A two-helix minibinder against a Runella PIN domain-containing protein

The starting design is a 64-residue minibinder that lays two helices across a largely helical face of a PIN domain-containing protein from Runella.

Target: MKKAFIDTNFLIKLLNIQDPAHKNAVAYFKYFVENQIIIIVSSIAVGEYCVQGEITHLPLKNLQTLNYNILHAIKAGKCGFIAFNARKNKEITVERIVITNDVKLFAQAEIEKVTFYVTGDTKSKSIFDLLRKEAGLSYQFIDINKPLQESFGVLF

Starting binder: NSKLSKKELKEEIRELIKIAFKMYDRLEARQENGGDGSDEDFEKLIKLLISMMRILIRQLRELQ

Computed backbone of the complex, before any changes:
């Protein structure tokens, strides 16, 4: 059973017809639904969306949400140690706050055994690549700014 | 990278409606074959799809 772990960036693009990536976001959404891929979101990502103040149109009651627990936190600590050391050694150049925010999500996604990590924000791609190499992240990073065909190659 | 016109948004919603009917038919077929533990998750996908369509329909009505 395959799982797509989405962030609020994906939701914003999916629900905002004015977003330049809206067409791509809808294409990914259609693919996940048609292939019976479960769509899940972290409560952390929901909280980030609420800071932006656009709560009223999120379909929260029909989103499968994941709570952040102690196993997620332990994994996030291990991933954070790797990422901060890599930043210290200039192997990656992202800001500290990007590491702090994104290692929680990457760790949660790994513990929950997701198939796809789906986002429209690629600032953390270098952290993902590092953690895939050094921490053995097992899921695929999907950049929705790329056409569906580049990620899956399934539409002839 | 292109913005949707009213006509394009209507076609997008029509495609989602077609998918919703396909998913409903798949759910019925699964239940007739005894179903399994993933039927609840599949049902949640259908409900999410319907929720997304409602939001897009609202935006369609607001386009001039």
């Amino acid at each position: 059973m395959k799982k797509a772990f989405i962030d609020t960036n994906f939701l914003i693009k999916l629900l905002n017809i004015q977003d330049p990536a809206h067409k791509n976001a809808v294409a990914y959404f259609k693919y996940f639904v048609e292939n019976q891929i479960i769509i899940i979101v972290s409560s952390i990502a929901v909280g980030e969306y609420c800071v932006q103040g656009e709560i009223t149109h999120l379909p929260l009651k029909n989103l499968q949400t994941l709570n952040y627990n102690i196993l997620h936190a332990i994994k996030a600590g291990k991933c954070g140690f790797i990422a901060f050391n890599a930043r210290k050694n200039k192997e990656i150049t992202v800001e500290r706050i990007v590491i702090t925010n994104d290692v929680k999500l990457f760790a949660q996604a790994e513990i929950e055994k997701v198939t796809f990590y789906v986002t429209g924000d690629t600032k953390s791609k270098s952290i993902f690549d590092l953690l895939r190499k050094e921490a053995g992240l097992s899921y695929q990073f999907i950049d929705i700014n790329k056409p569906l065909q580049e990620s899956f190659g399934v539409l002839f | 990278n292109s913005k949707l016109s009213k006509k394009e948004l209507k076609e997008e919603i029509r495609e989602l409606i077609k998918i919703a009917f396909k998913m409903y038919d798949r759910l019925e077929a699964r239940q007739e074959n005894g179903g399994d533990g993933s039927d609840e998750d599949f049902e949640k996908l259908i409900k999410l799809l319907i929720s997304m369509m409602r939001i897009l329909i609202r935006q369609l009505r607001e386009l001039q």

The binder's first helix runs along target His22, Val26, Lys30, Val33 and Glu34. Its second presses Leu45, Leu48, Leu49 and Met52 into a hydrophobic patch around target Phe29, then continues to the target loop bearing Ile17. Nothing here has been measured; both the structures and the outcomes are computed. Each candidate is built from, and compared with, the best design so far, the incumbent.

1. The first candidate carries Leu16→Arg, at a first-helix position that rests against target Lys30. Introducing it sharply decreases predicted affinity, and the binder can no longer be placed with confidence. The arginine would put a positive charge beside the lysine, so repulsion may contribute, though losing the leucine's fit could matter as much.

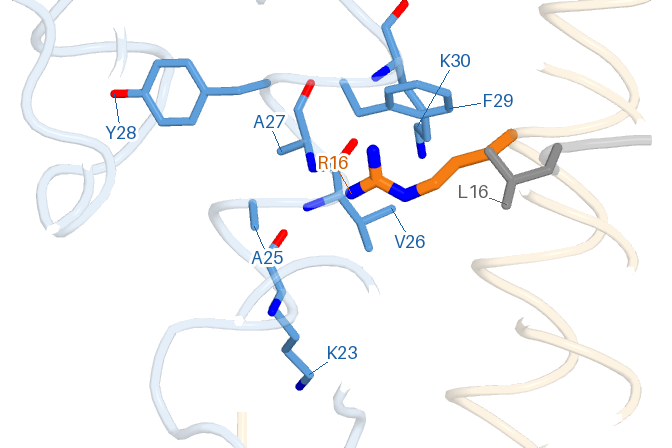
Leu16→Arg overlaid on the earlier pose, with the old side chain gray, the new one orange, and target residues including Val26 and Lys30 blue. Here and below, any dashes link polar atoms that lie close in one sampled model; the text counts only contacts that most of the models share.

2. Next come Leu9→Met, Ile19→Lys, Leu48→Ala and Gln59→Leu. Leu9 touches target Ile17, Ile19 meets target Lys30 and Glu34, Leu48 sits in the hydrophobic patch, and Gln59 hydrogen-bonds to the target backbone. The combination greatly reduces modelled affinity, and no reliable binding mode emerges. Both packing and hydrogen bonding probably suffer, but this candidate cannot apportion the blame.

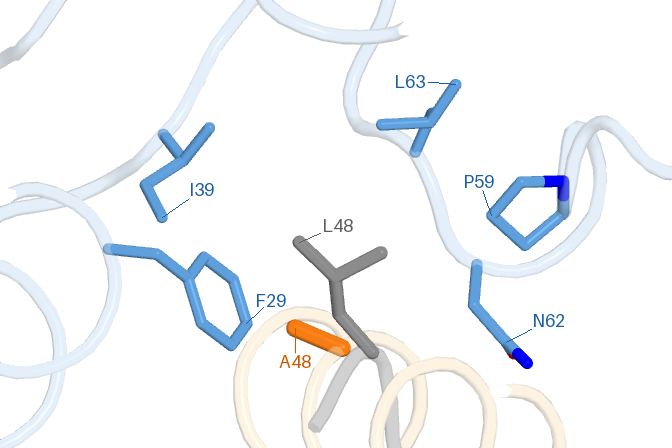
Leu48→Ala overlaid on the earlier pose, among target Phe29, Ile39, Pro59, Asn62 and Leu63.

3. Arg30→Phe replaces a residue that only grazes target Gln36. Basically, it pushes predicted binding far downward, leaving the binder's placement uncertain. So slight a contact does not explain the loss; perhaps an aromatic ring suits this part of the binder less well than a flexible, charged side chain.

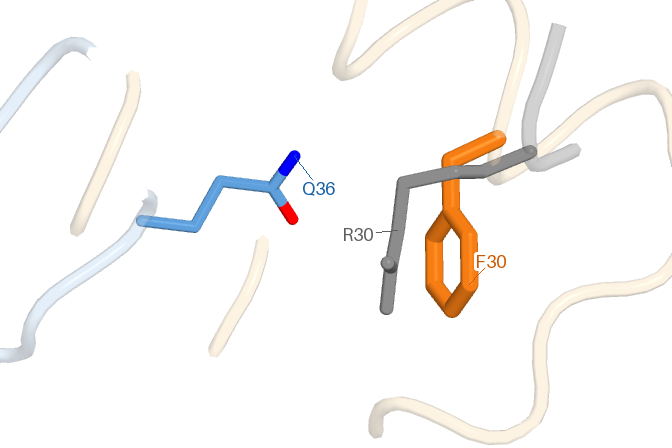
Arg30→Phe overlaid on the earlier pose, beside target Gln36.

4. Asp41→Ala trims a second-helix residue that lies against target Ile38 and hydrogen-bonds to target Gln64. The expected effect on affinity is beneficial, and this becomes the incumbent. Alanine keeps both partners, bonding to Gln64 through its backbone, while binder Ile19 gains target Val33. A methyl group is plausibly a better neighbour for isoleucine than a carboxylate that must shed water.

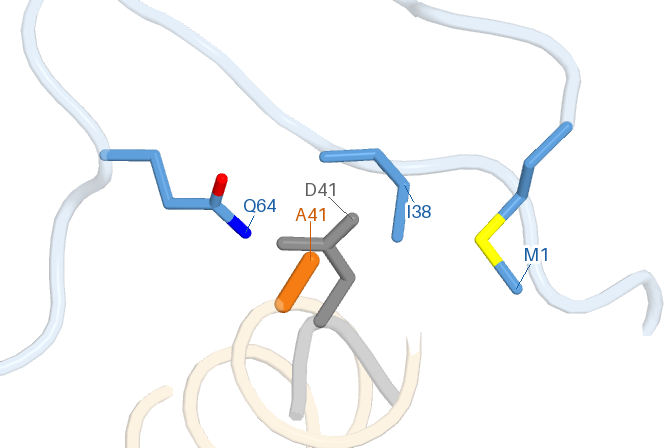
Asp41→Ala with target Met1, Ile38 and Gln64.

5. Gln59→Leu now appears alone. The glutamine, late in the second helix, leans on target Ile17 and hydrogen-bonds to the backbone of target Leu15 and Ile17. Introducing leucine greatly decreases computed affinity, with no dependable pose. Its side chain cannot make those bonds, which probably anchor this end of the binder. This replacement might have been enough to sink candidate 2.

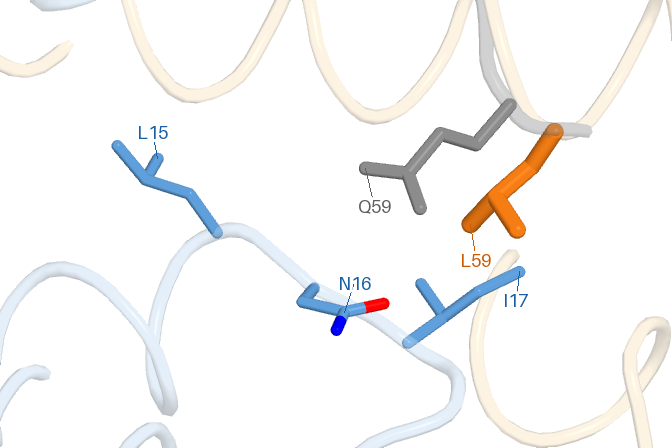
Gln59→Leu overlaid on the earlier pose, beside target Leu15, Asn16 and Ile17.

6. This candidate combines Asn1→Val, Lys44→His, Leu45→Tyr and Leu49→Met. Asn1 has no steady partner, Lys44 touches target Gln64, Leu45 meets target Val33, Gln36 and Ile39, and Leu49 meets target Phe29. The set reduces predicted affinity. Val1 reaches target Pro20, His44 and Met49 keep the old partners, and Tyr45 hydrogen-bonds to the backbone of target Ile37 and Ile38. However, binder positions 45 and 48 both lose target Ile39, and binder Arg26 and Ala41 lose hydrogen bonds. Those losses may outweigh the gains.

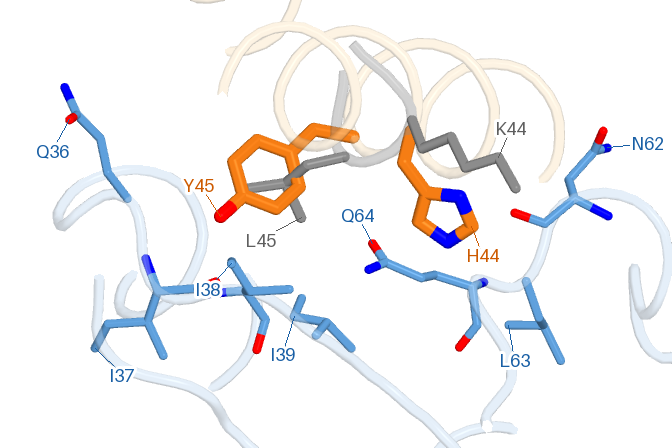
Leu45→Tyr and Lys44→His with target Gln36 to Ile39 and Asn62 to Gln64.

7. Ile55→Gly removes a second-helix side chain that rests on target Leu15. This drives modelled binding steeply downward, and no trustworthy complex results. Glycine gives up the hydrophobic contact and also tends to loosen a helix, so either effect could be responsible.

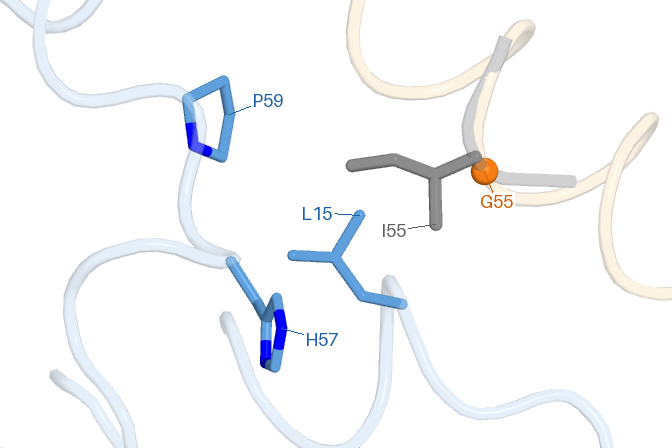
Ile55→Gly overlaid on the earlier pose, near target Leu15, His57 and Pro59.

8. Ser2→Lys, Lys18→Arg, Lys47→Arg and Ser51→Gln arrive together. In the incumbent, Ser2 and Lys18 lack steady contacts, Lys47 touches target Asn62, and Ser51 hydrogen-bonds to that asparagine while touching target Pro59. The predicted effect on affinity is beneficial, and all four are carried forward. Lys2 makes a backbone-to-backbone hydrogen bond with target Pro20, Arg18 brushes target Glu34, and Arg47 stays on Asn62. Gln51 keeps the serine's contacts and adds packing against Asn62. Broader contact may offset a lost salt bridge between binder Glu8 and target Lys23, but no single replacement can be credited.

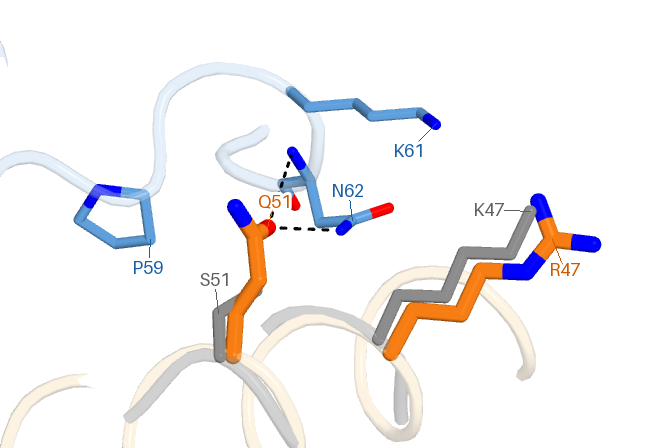
Ser51→Gln and Lys47→Arg with target Pro59, Lys61 and Asn62.

9. Leu56→Asn changes a second-helix residue lying against target Ile17 and His22. Introducing it severely decreases expected affinity, and the binder finds no convincing seat. The likely reason is that a small polar amide fills this mostly hydrophobic spot poorly and is costly to bury.

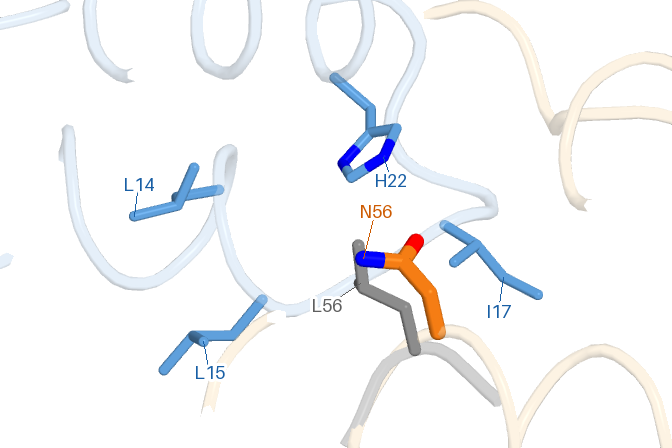
Leu56→Asn overlaid on the earlier pose, among target Leu14, Leu15, Ile17 and His22.

10. Here the replacements are Leu4→Met, Arg26→Asn, Gln59→Glu and Leu60→Ile. Leu4 touches target Lys23, Arg26 bonds to the backbone of target Glu34, Gln59 holds the backbone around target Ile17, and Leu60 grazes that isoleucine. Together they greatly reduce predicted affinity, leaving the pose unresolved. Glutamate lacks glutamine's hydrogen-bond donor and asparagine lacks arginine's reach, so both backbone attachments may fail, although neither change is isolated.

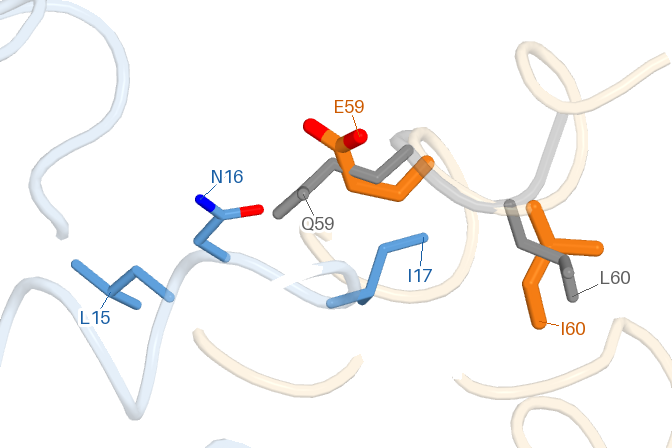
Gln59→Glu and Leu60→Ile overlaid on the earlier pose, beside target Leu15, Asn16 and Ile17.

11. Gln59→Phe puts a ring in place of the amide that bonds to target Leu15 and Ile17. Basically, it pushes computed binding far downward. The binder adopts a different pose, in which Phe59 has no lasting target contact. Taken with the leucine and glutamate candidates, this suggests the site needs the amide's particular hydrogen bonding.

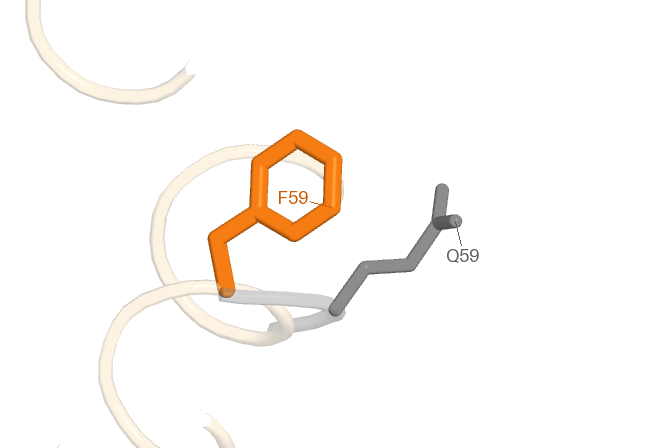
Gln59→Phe with the old binder overlaid on the new pose and no target residue close enough to draw.

12. Met23→Ala shortens a first-helix side chain lying on target Val33 and Glu34. The modelled effect on affinity is beneficial, making this the incumbent. Ala23 only skims Val33, but binder Ile19 regains that valine, Leu45 reaches target Phe29 and Leu4 reaches target His22, while the binder's first three residues lose contacts. Removing bulk may let the helices settle closer to the hydrophobic patch.

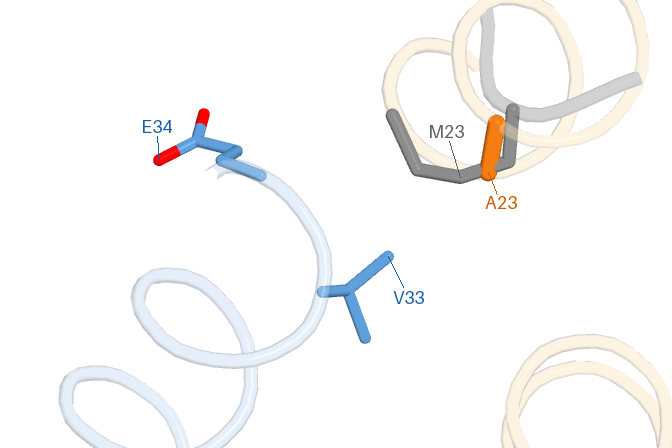
Met23→Ala with target Val33 and Glu34.

13. This candidate carries Glu15→Leu, Arg18→Asn, Phe42→Tyr and Arg47→Pro. Glu15 touches target Lys30 and lies near the like-charged target Glu34, with which Arg18 now forms a salt bridge; Phe42 meets target Gln36, and Arg47 target Asn62. Introducing the four sharply decreases predicted affinity, and no clear arrangement survives. Proline within a helix is the obvious suspect, but the removed salt bridge or the other replacements could contribute.

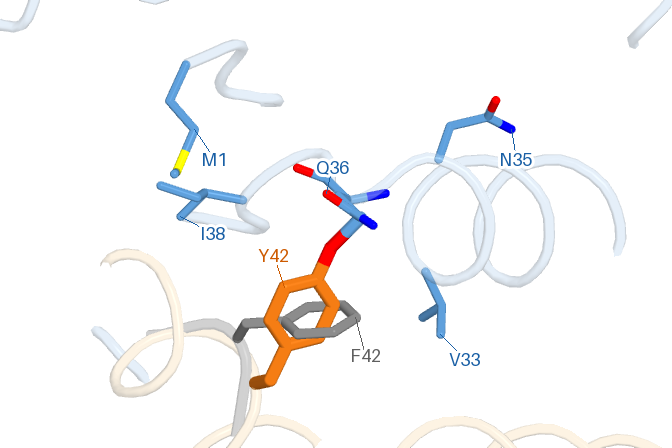
Phe42→Tyr with target Met1, Val33, Asn35, Gln36 and Ile38.

14. Leu16→Met returns to the position beside target Lys30. The replacement strongly reduces expected affinity, and the binder cannot be reliably positioned. Because methionine is uncharged, repulsion cannot account for both results here. The common thread is more likely the loss of leucine's compact, branched shape.

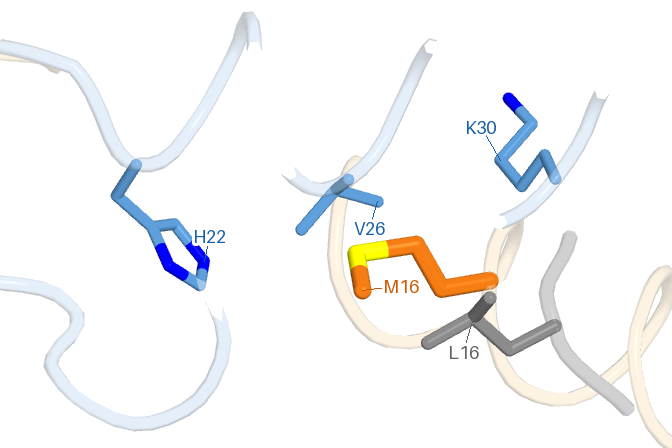
Leu16→Met overlaid on the earlier pose, near target His22, Val26 and Lys30.

15. Leu56→Phe enlarges a residue that, in this incumbent, lightly touches target Leu14, Leu15, Ile17 and His22. It pushes predicted binding upward and is kept. The ring packs against all four and reaches target Val26. Binder Lys2 recovers its bond to target Pro20, and Lys3 and Leu63 meet target Gln18, although Arg18 loses its salt bridge. Phenylalanine seems to fill a hollow that leucine only partly occupies, consistent with asparagine's poor showing.

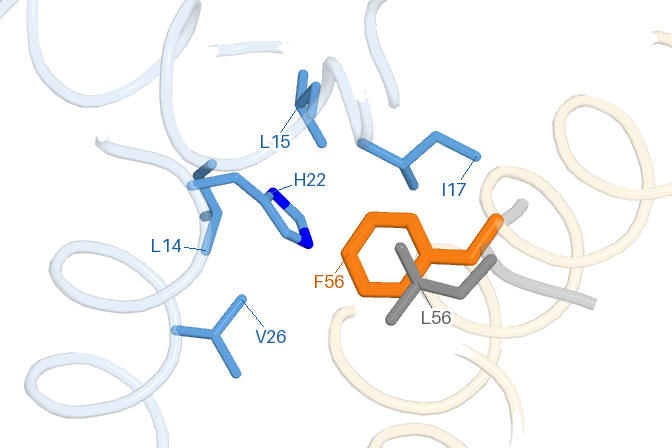
Leu56→Phe with target Leu14, Leu15, Ile17, His22 and Val26.

16. Ser38→Thr adds a methyl group near the start of the second helix, where serine touches target Met1. The computed effect on affinity is strongly detrimental, so the incumbent stands. Thr38 has no steady target contact, and binder Glu15 and Leu16 both leave target Lys30, although binder Glu8 regains its salt bridge to target Lys23. The branched side chain may shift the helices, but the local contacts hardly explain so large a loss.

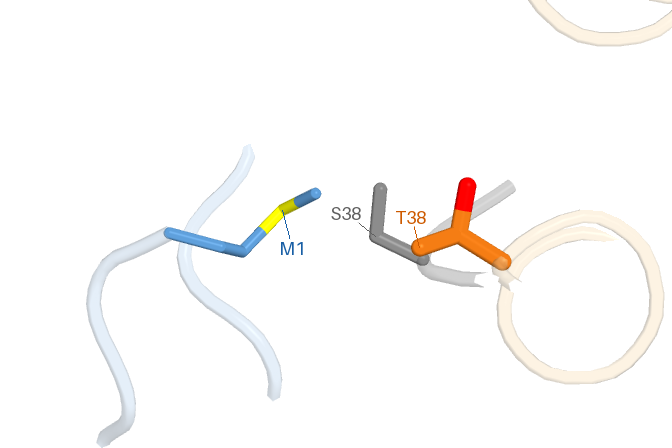
Ser38→Thr with target Met1.

The best design overall is candidate 15, predicted to bind far better than the start. It carries Ser2→Lys, Lys18→Arg, Met23→Ala, Asp41→Ala, Lys47→Arg, Ser51→Gln and Leu56→Phe.

Final binder: NKKLSKKELKEEIRELIRIAFKAYDRLEARQENGGDGSDEAFEKLIRLLIQMMRIFIRQLRELQ

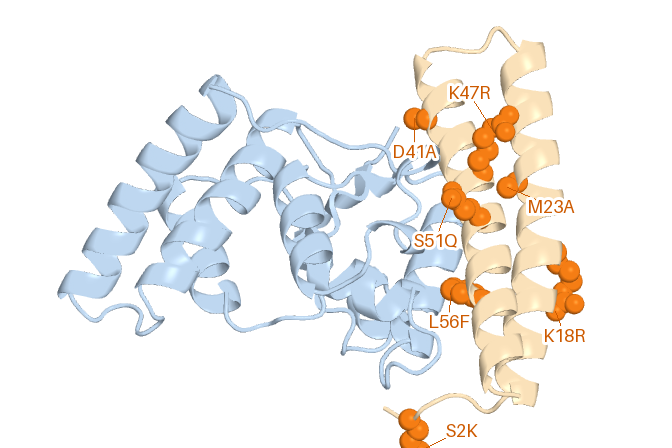
The whole final complex, with the target pale blue, the binder pale orange, and side chains that differ from the start as orange spheres.

The predictions favor a binder with a hydrophobic second helix held in place by well-positioned hydrogen bonds. Binder Leu45, Leu48, Leu49 and Met52 cover target Phe29, and an aromatic ring at binder position 56 fills the space among target Leu14, Leu15, Ile17, His22 and Val26. The clearest polar requirement is binder Gln59, whose amide engages the backbone of target Leu15 and Ile17. Binder Gln51 and Arg26 also bond to target Asn62 and Glu34 respectively, though neither position is tested alone.

On the binder's first helix, the predictions favor leucine at 16 against target Lys30, with Ile19 packed alongside. Alanine suits binder positions 23 and 41, facing target Val33 and Ile38. Binder Arg30 and Ser38 are best retained despite their modest contacts. The changes to avoid are losing the amide at 59, a small polar residue at 56, a long flexible side chain at 16, glycine at 55 and, on less direct evidence, proline within the second helix.